How can a small protein grip a surface where aromatic rings lie among charged and polar groups? It has to cover the rings without leaving their neighbours short of partners. That is the problem posed by this site on a lipocalin-like domain-containing protein from Hymenobacter. All structures and outcomes here come from computation, and none from an assay.

Target sequence: MKPAFTLLTLLLVFLSASCKKEEVDALPKATQEGKNTMGCLVNGKAWKPYEAPKLGAGDPFNVYWRVGNGRIRLTMFFDRQTDGDASAIYIYVPDISSPGLIELNQPANPMLTSANPSYGSYIDTQSAPDITYLTGPTAIGQLNITRFDTTARIVSGTFNFTGRAANGSAVQVTEGRFDMRLERR

Starting minibinder, 66 residues: MKRFRSIFSRRKFDDPEEYEKVKRAIDELAESPEGFSPYDIPRLRIYAADDDELLELLESVLESLQ

Here is the predicted structure of the unmutated complex.
């Protein structure tokens, strides 16, 4: 009796861990070579940029830096427009000079200009109207830039955050990784 | 604005018609902000970011909507 119950409990734990591994295994590797890869989990489900191949479709990757007010500003916009799962991830850093850890814990407003602090967001474009989930004092995250190289044109890193919408609902963005070619604008 | 997404294809911003399309979208934001969502604003910033004049115009418009 006890051995059979213990075996069943271990099997259930194994099956659950295997499901999480499958979602993580669907994500690109965390490389630093400019491979134009990005992925994360959104509430535990694999998420990657996607735009259906059709006339007029846009590029689902938009990663660039520019100088503003004497600071290097990094913008990363990732767009996933699929049937039944339309959303985007936007990450902004107003002052980046080197690789390192950046806290995503200050209030942000995506309707503001470049005056925002560092923040992340998940935008549900499946809903009408769109629902925007933002990092802030009660929905925090981290962005770890592992490479920022304007000569080689590469930005790479990892991230995780909680986003919170105006109605109080939240989204968990985890296992974030990107290895992007970087444009100057 | 007929098709916000179709206006902002990945064409390079060395096309004078692209400049005018971005400027028109910013003007529309000023006149009819209710037709724009927080998803549209980051995309508009992406297209305006290559031109300091357009980015300053966008920032001014957004500031006026606060």
């Amino acid at each position: 009796m006890k051995p059979a119950f213990t075996l069943l409990t271990l099997l259930l734990v194994f099956l659950s861990a295997s499901c999480k591994k499958e979602e993580v295994d669907a994500l690109p590797k965390a490389t630093q070579e400019g491979k134009n890869t990005m992925g994360c989990l959104v509430n535990g489900k694999a998420w990657k940029p996607y735009e259906a191949p059709k006339l007029g479709a846009g590029d689902p990757f938009n990663v660039y830096w520019r100088v503003g007010n004497g600071r290097i500003r990094l913008t990363m916009f990732f767009d996933r427009q699929t049937d039944g799962d339309a959303s985007a991830i936007y990450i902004y850093v107003p002052d980046i000079s080197s690789p390192g850890l950046i806290e995503l814990n200050q209030p942000a407003n995506p309707m503001l200009t470049s005056a925002n602090p560092s923040y992340g967001s998940y935008i549900d474009t499946q809903s009408a109207p769109d629902i925007t989930y933002l990092t802030g004092p009660t929905a925090i995250g981290q962005l770890n830039i592992t490479r920022f190289d304007t000569t080689a044109r590469i930005v790479s890193g990892t991230f995780n955050f909680t986003g919170r919408a105006a109605n109080g609902s939240a989204v968990q963005v985890t296992e974030g990784r990107f290895d992007m070619r970087l444009e100057r604008r | 604005m007929k098709r916000f997404r179709s206006i902002f294809s990945r064409r390079k911003f060395d096309d004078p018609e692209e400049y005018e399309k971005v400027k028109r979208a910013i003007d529309e934001l000023a006149e009819s902000p209710e037709g724009f969502s927080p998803y549209d604003i980051p995309r508009l910033r992406i297209y305006a970011a290559d031109d300091d004049e357009l980015l300053e115009l966008l920032e001014s418009v957004l500031e006026s909507l606060q």

The binder initially docks mainly through its second helix, with its Tyr39 and Arg43 against the target's Phe77 and Asp79. Each candidate carries substitutions in the binder and is compared with the baseline, the best design so far.

Q: Is Pro42→Gln + Leu55→Asp favourable or unfavourable for binding?

A: Strongly favourable, by prediction. In the second helix, Gln42 keeps proline's packing against the target's Phe77 and Tyr90 and adds hydrogen bonds to Tyr90 and the Pro110 backbone. In the third helix, Leu55 only grazes the target's Arg66, whereas Asp55 forms a salt bridge with it. Both plausibly supply missing polar partners, though their shares cannot be separated. This becomes the baseline.

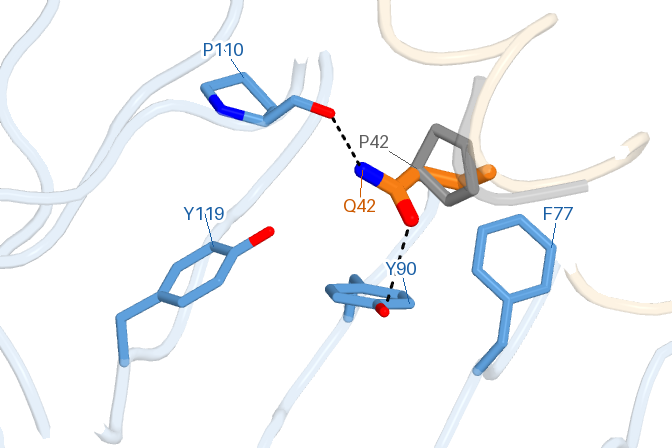
Pro42→Gln beside the target's Phe77, Tyr90, Pro110 and Tyr119, with the old side chain gray, the new one orange and target residues blue. These views use one predicted model apiece and draw its polar contacts as dashes; the discussion ignores those that don't recur across predictions.

Q: Briefly, what does Ser9→Ala do to binding?

A: No clear effect is predicted. Loop residue Ser9 rests against the target's Gly56, while alanine just brushes Gly58. The binder's Gln42 gains a hydrogen bond to the target's Tyr119. The serine hydroxyl seems dispensable, and the baseline stays.

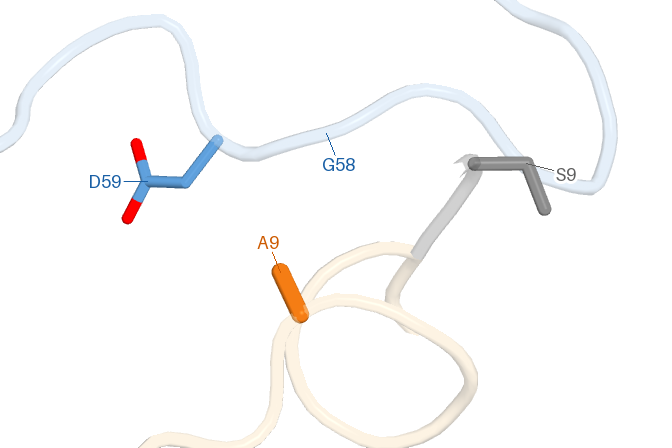
Ser9→Ala near the target's Gly58 and Asp59, with the old binder laid onto the new pose.

Q: Would the Arg5→Lys + Glu59→Asn variant bind more weakly than the baseline, or more strongly?

A: More weakly, the prediction says. Loop residue Arg5 has a salt bridge to the target's Asp130, but lysine finds no lasting partner. In the third helix, the shorter Asn59 hydrogen-bonds to the target's Thr113 instead of Ser114. Either change could be responsible, and neither is kept.

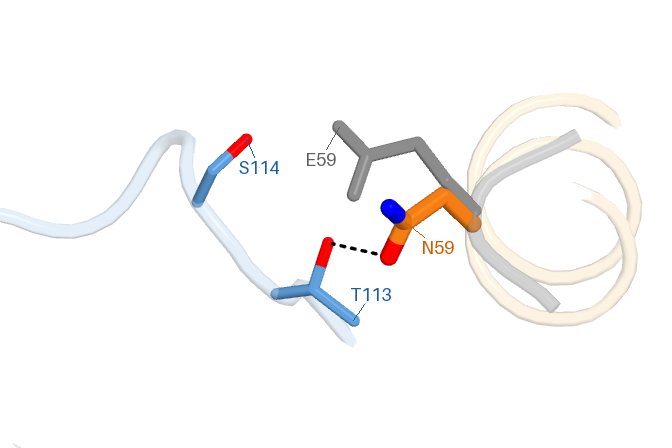
Glu59→Asn beside the target's Thr113 and Ser114.

Q: Suppose Glu59→Tyr is introduced alone. Is binding predicted to drop?

A: Yes, it is predicted to drop. Tyrosine lies against the target's Thr113 but gives up glutamate's hydrogen bond to Ser114. A ring may be a poor match for this hydroxyl-rich stretch of loop, so Glu59 stays.

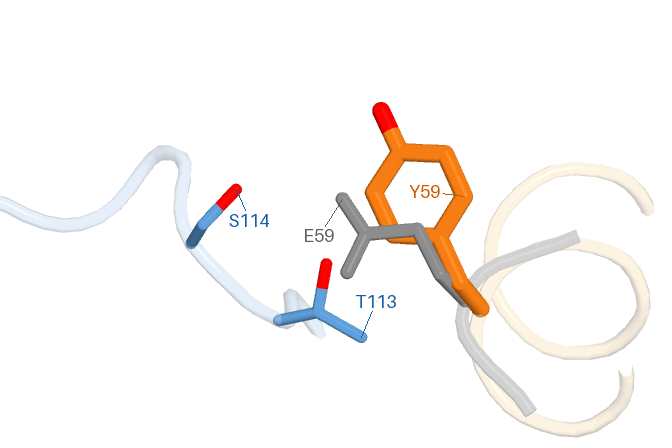
Glu59→Tyr with the target's Thr113 and Ser114.

Q: Does Asp50→Lys count as favourable or unfavourable for binding?

A: Favourable, as modelled. Asp50, in the second helix, has a salt bridge with the target's Arg185, which lysine replaces with simple packing. The binder's Ile46 also gains contact with the target's Tyr64, while its Ser9 leaves Gly56. These contacts do not readily explain why trading an ion pair for like charges helps. Lys50 joins the baseline.

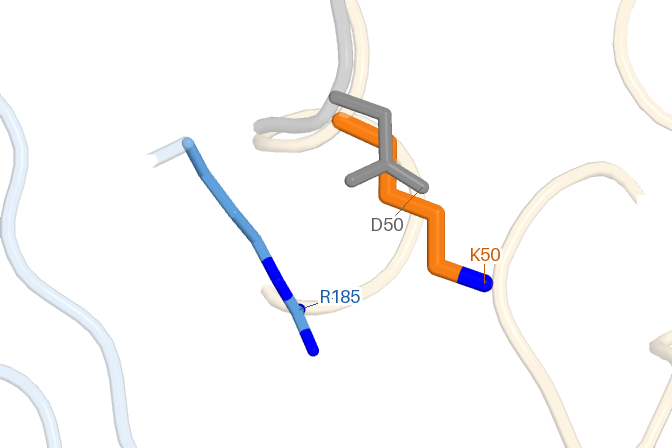
Asp50→Lys next to the target's Arg185.

Q: In short, how does Pro38→Val + Ile46→Val + Ala49→Ser affect binding?

A: It improves it, computationally. All three lie in the second helix. Val38 packs against the target's Pro110, where proline meets Thr132. The smaller Val46 lets go of the target's Tyr64 but keeps Asn62, Phe77 and its backbone hydrogen bond to Arg185. Ser49 retains alanine's contacts with the target's Tyr64, Arg66 and Arg185, and adds a hydrogen bond to Arg185. The binder's Arg43 also bonds to the target's Asp59 backbone. A hydroxyl that adds little bulk may help, but no substitution is isolated. All three carry forward.

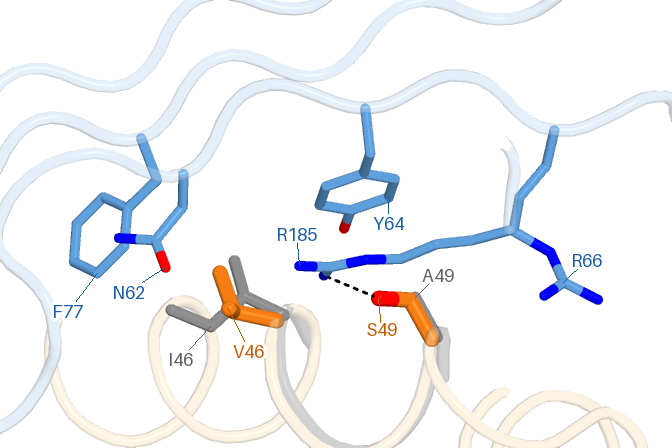
Ile46→Val + Ala49→Ser among the target's Asn62, Tyr64, Arg66, Phe77 and Arg185.

Q: Would Arg5→Asn + Ser9→Ala + Glu63→Ala make binding weaker or stronger?

A: Probably neither; the predictions are roughly equal. None of the original residues has a persistent target contact in this baseline, and of the replacements only Ala63, in the third helix, skims the target, at Thr113. The binder's Glu59 gains a hydrogen bond to the target's Ser114 backbone, while its Gln66 loses one to Asn109. The baseline stands.

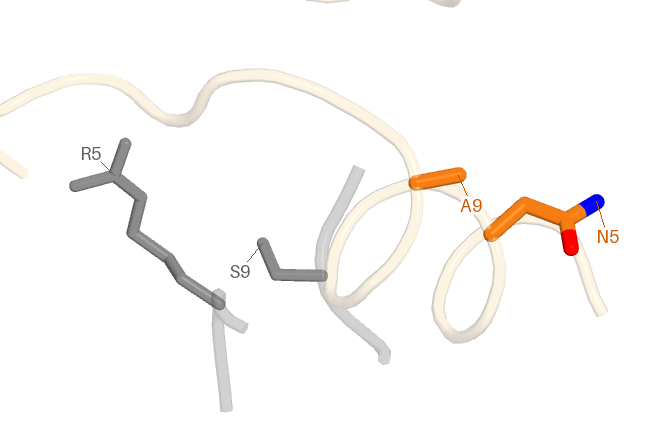
Arg5→Asn + Ser9→Ala, with the old binder laid onto the new pose and no target residue close enough to draw.

Q: Assume Arg5→Asn + Lys21→Gln is introduced. Is binding predicted to fall?

A: No, it is predicted to stay level. Asn5 makes only glancing contact with the target's Gly56, and position 21, in the first helix, has no steady partner as either residue. These positive charges appear to matter little, and the baseline is unchanged.

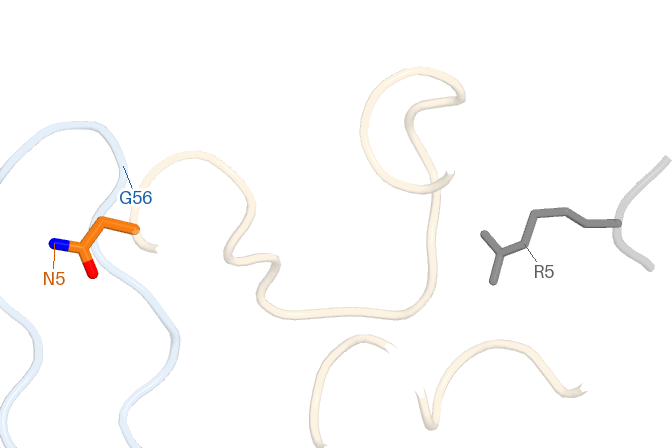
Arg5→Asn near the target's Gly56, with the old binder laid onto the new pose.

Q: Is Val38→Gln + Ser49→Tyr favourable for binding, or unfavourable?

A: Strongly unfavourable, by prediction. Gln38 keeps the target's Pro110 and adds Thr132. Tyr49 retains packing on the target's Tyr64 but loses serine's hydrogen bonds to Arg66 and Arg185. The binder's Val46 and Lys50 also part from Arg185, and its Gln42 loses the bond to Tyr119. Crowding by the ring is the likelier cause, though Gln38 may contribute. Neither is adopted.

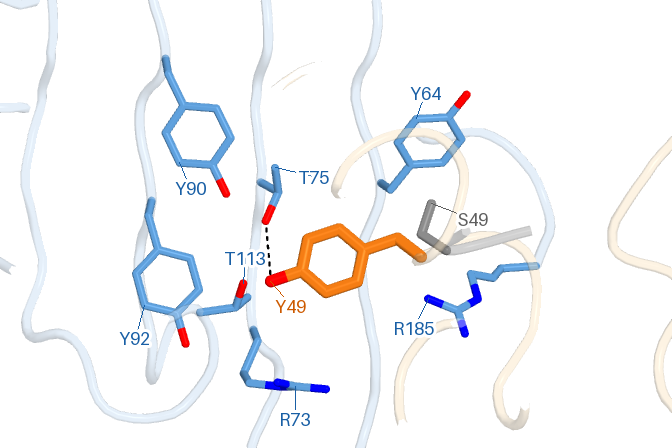
Ser49→Tyr amid the target's Tyr64, Arg66's neighbours Arg73 and Thr75, and Arg185.

Q: Briefly, what happens to binding with Ser49→Ile + Asp55→Glu?

A: It is impaired in the model. Glu55 preserves the salt bridge to the target's Arg66. Ile49 packs against the target's Tyr64 and Arg66 and bonds to Arg185 through its backbone, but it lacks serine's hydroxyl and its backbone bond to Arg66. The binder's Val46 again loses its bond to Arg185. This points to position 49 without clearing the longer acid, and the baseline holds.

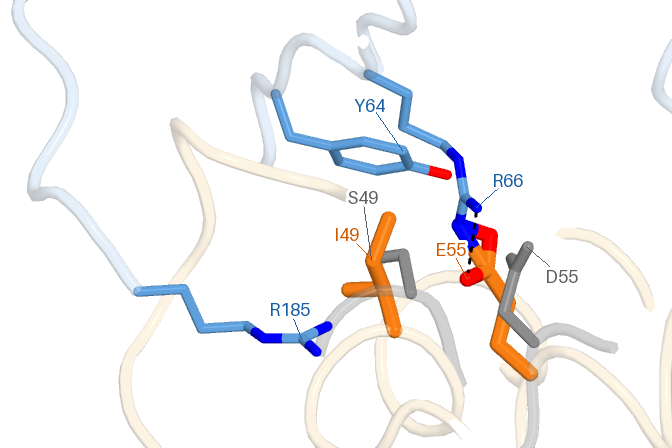
Ser49→Ile + Asp55→Glu with the target's Tyr64, Arg66 and Arg185.

Q: Would the Arg5→Asn + Ser9→Ala + Ile41→Val variant bind more weakly or more strongly?

A: About equally, as computed. The loop positions remain without steady partners. In the second helix, Val41 sits against the target's Met111 as isoleucine does, so the smaller hydrophobic side chain seems sufficient. The baseline keeps Ile41.

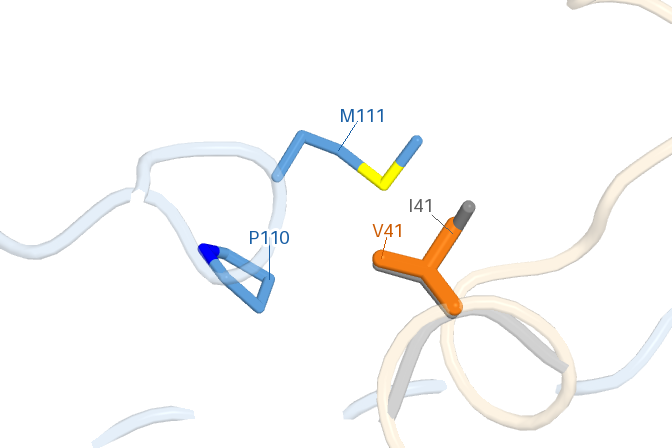
Ile41→Val beside the target's Pro110 and Met111.

Q: If Ile41→Val + Glu59→Lys + Gln66→Asn is introduced, is binding predicted to drop?

A: No, it should hold level. Val41 still meets the target's Met111. Glu59 in this baseline hydrogen-bonds to the target's Thr113; lysine loses that bond but keeps the packing. At the binder's tail, Asn66 stays on the target's Leu112 and exchanges a hydrogen bond to Asn109 for one to the Met111 backbone. Position 59 apparently need not be acidic, at least in this combination. Nothing carries forward.

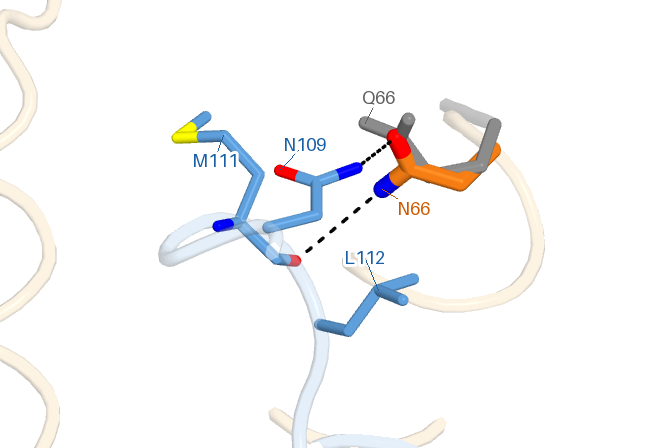
Gln66→Asn with the target's Asn109, Met111 and Leu112.

Q: Is Ile41→Trp + Ser49→Trp + Glu59→Ser favourable or unfavourable?

A: Very unfavourable for predicted binding. Trp41 covers the target's Thr113 as well as Met111, while Ser59 scarcely reaches Thr113. Trp49 lies against the target's Tyr64, Trp65 and Arg66 but loses serine's hydrogen bonds. The binder shifts: its Tyr39 leaves the target's Gln81, and its Arg43 and Val46 lose their bonds to Asp59 and Arg185, respectively. The large rings probably displace the helix, though blame cannot be divided. The baseline remains.

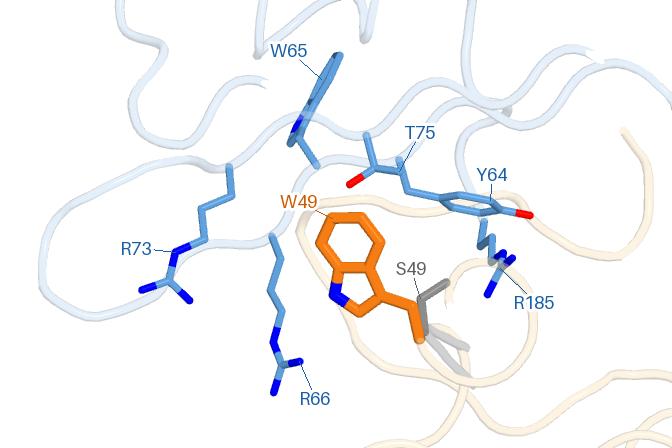
Ser49→Trp among the target's Tyr64, Trp65, Arg66, Arg73, Thr75 and Arg185.

Q: In brief, what does Val46→Tyr do to binding?

A: It impairs it, by prediction. Tyrosine keeps the target's Asn62 and reaches Tyr64, but gives up Phe77 and the backbone bond to Arg185. The binder's Gln42 and Gln66 also switch hydrogen-bond partners. Both isoleucine and valine hold the contacts that tyrosine loses, suggesting that this spot suits a compact aliphatic side chain. Val46 stays.

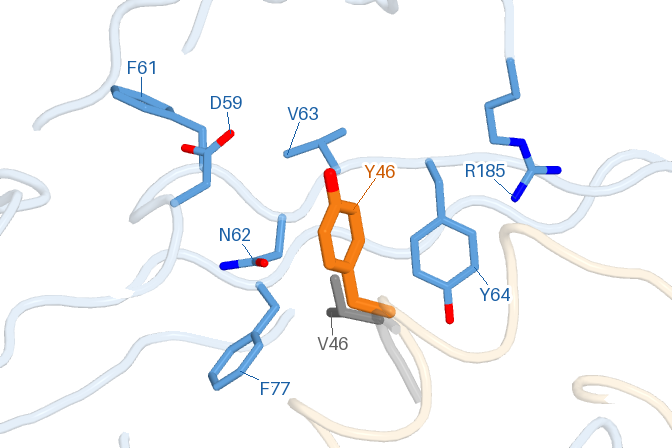
Val46→Tyr with target residues including Asn62, Tyr64, Phe77 and Arg185.

Q: Would Asp52→Asn + Asp55→Ser bind more weakly than the baseline, or more strongly?

A: Probably neither; modelled binding is similar. Both third-helix aspartates form salt bridges with the target's Arg66, and both neutral replacements hydrogen-bond to it instead. The binder's Arg43 loses its bond to the target's Asp59, and its Lys50 leaves Arg185. Arg66 seems to accept polar partners without a charge. The baseline is retained.

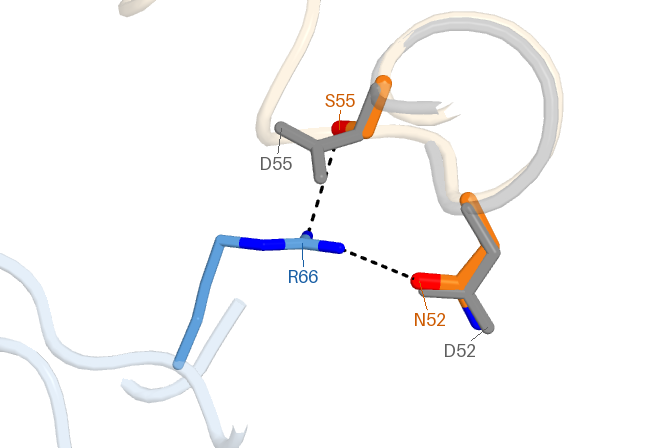
Asp52→Asn + Asp55→Ser around the target's Arg66.

The best design overall carries Pro38→Val + Pro42→Gln + Ile46→Val + Ala49→Ser + Asp50→Lys + Leu55→Asp. It is predicted to bind far better than the start, with a confidently modelled interface.

Final sequence: MKRFRSIFSRRKFDDPEEYEKVKRAIDELAESPEGFSVYDIQRLRVYASKDDELDELLESVLESLQ

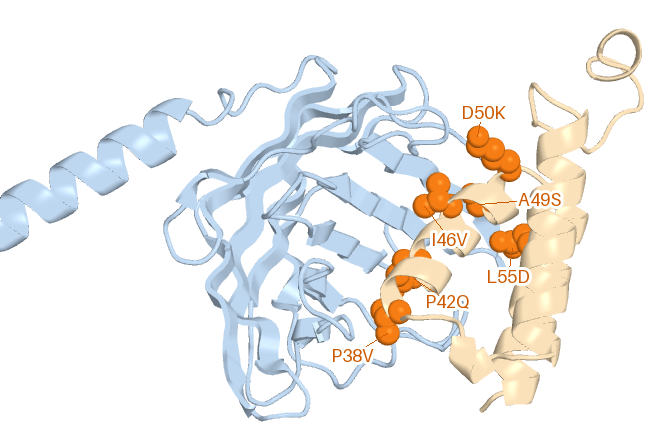
The whole final complex, with the target pale blue, the binder pale orange and side chains that differ from the start as orange spheres.

Q: What does this target want from a binder?

A: The predictions favour a closely seated second helix. The binder's Tyr39 and Arg43, never varied, cover the target's Phe77 and bond to Asp79. Glutamine at binder position 42 combines packing with hydrogen bonding among the target's Phe77, Tyr90 and Tyr119. Compact aliphatic side chains suit positions 38, 41 and 46. Beside the target's Arg185, the models favour a small residue at 49, serine in the best design, and lysine over aspartate at 50. Positions 52 and 55 do well with acidic or neutral polar partners for the target's Arg66, while 5, 9, 21 and 63 appear tolerant in the final design.

The predictions argue against tyrosine at 46 or 59, and especially against bulk at 49, where every candidate with a side chain larger than serine fares worse, though always alongside other substitutions.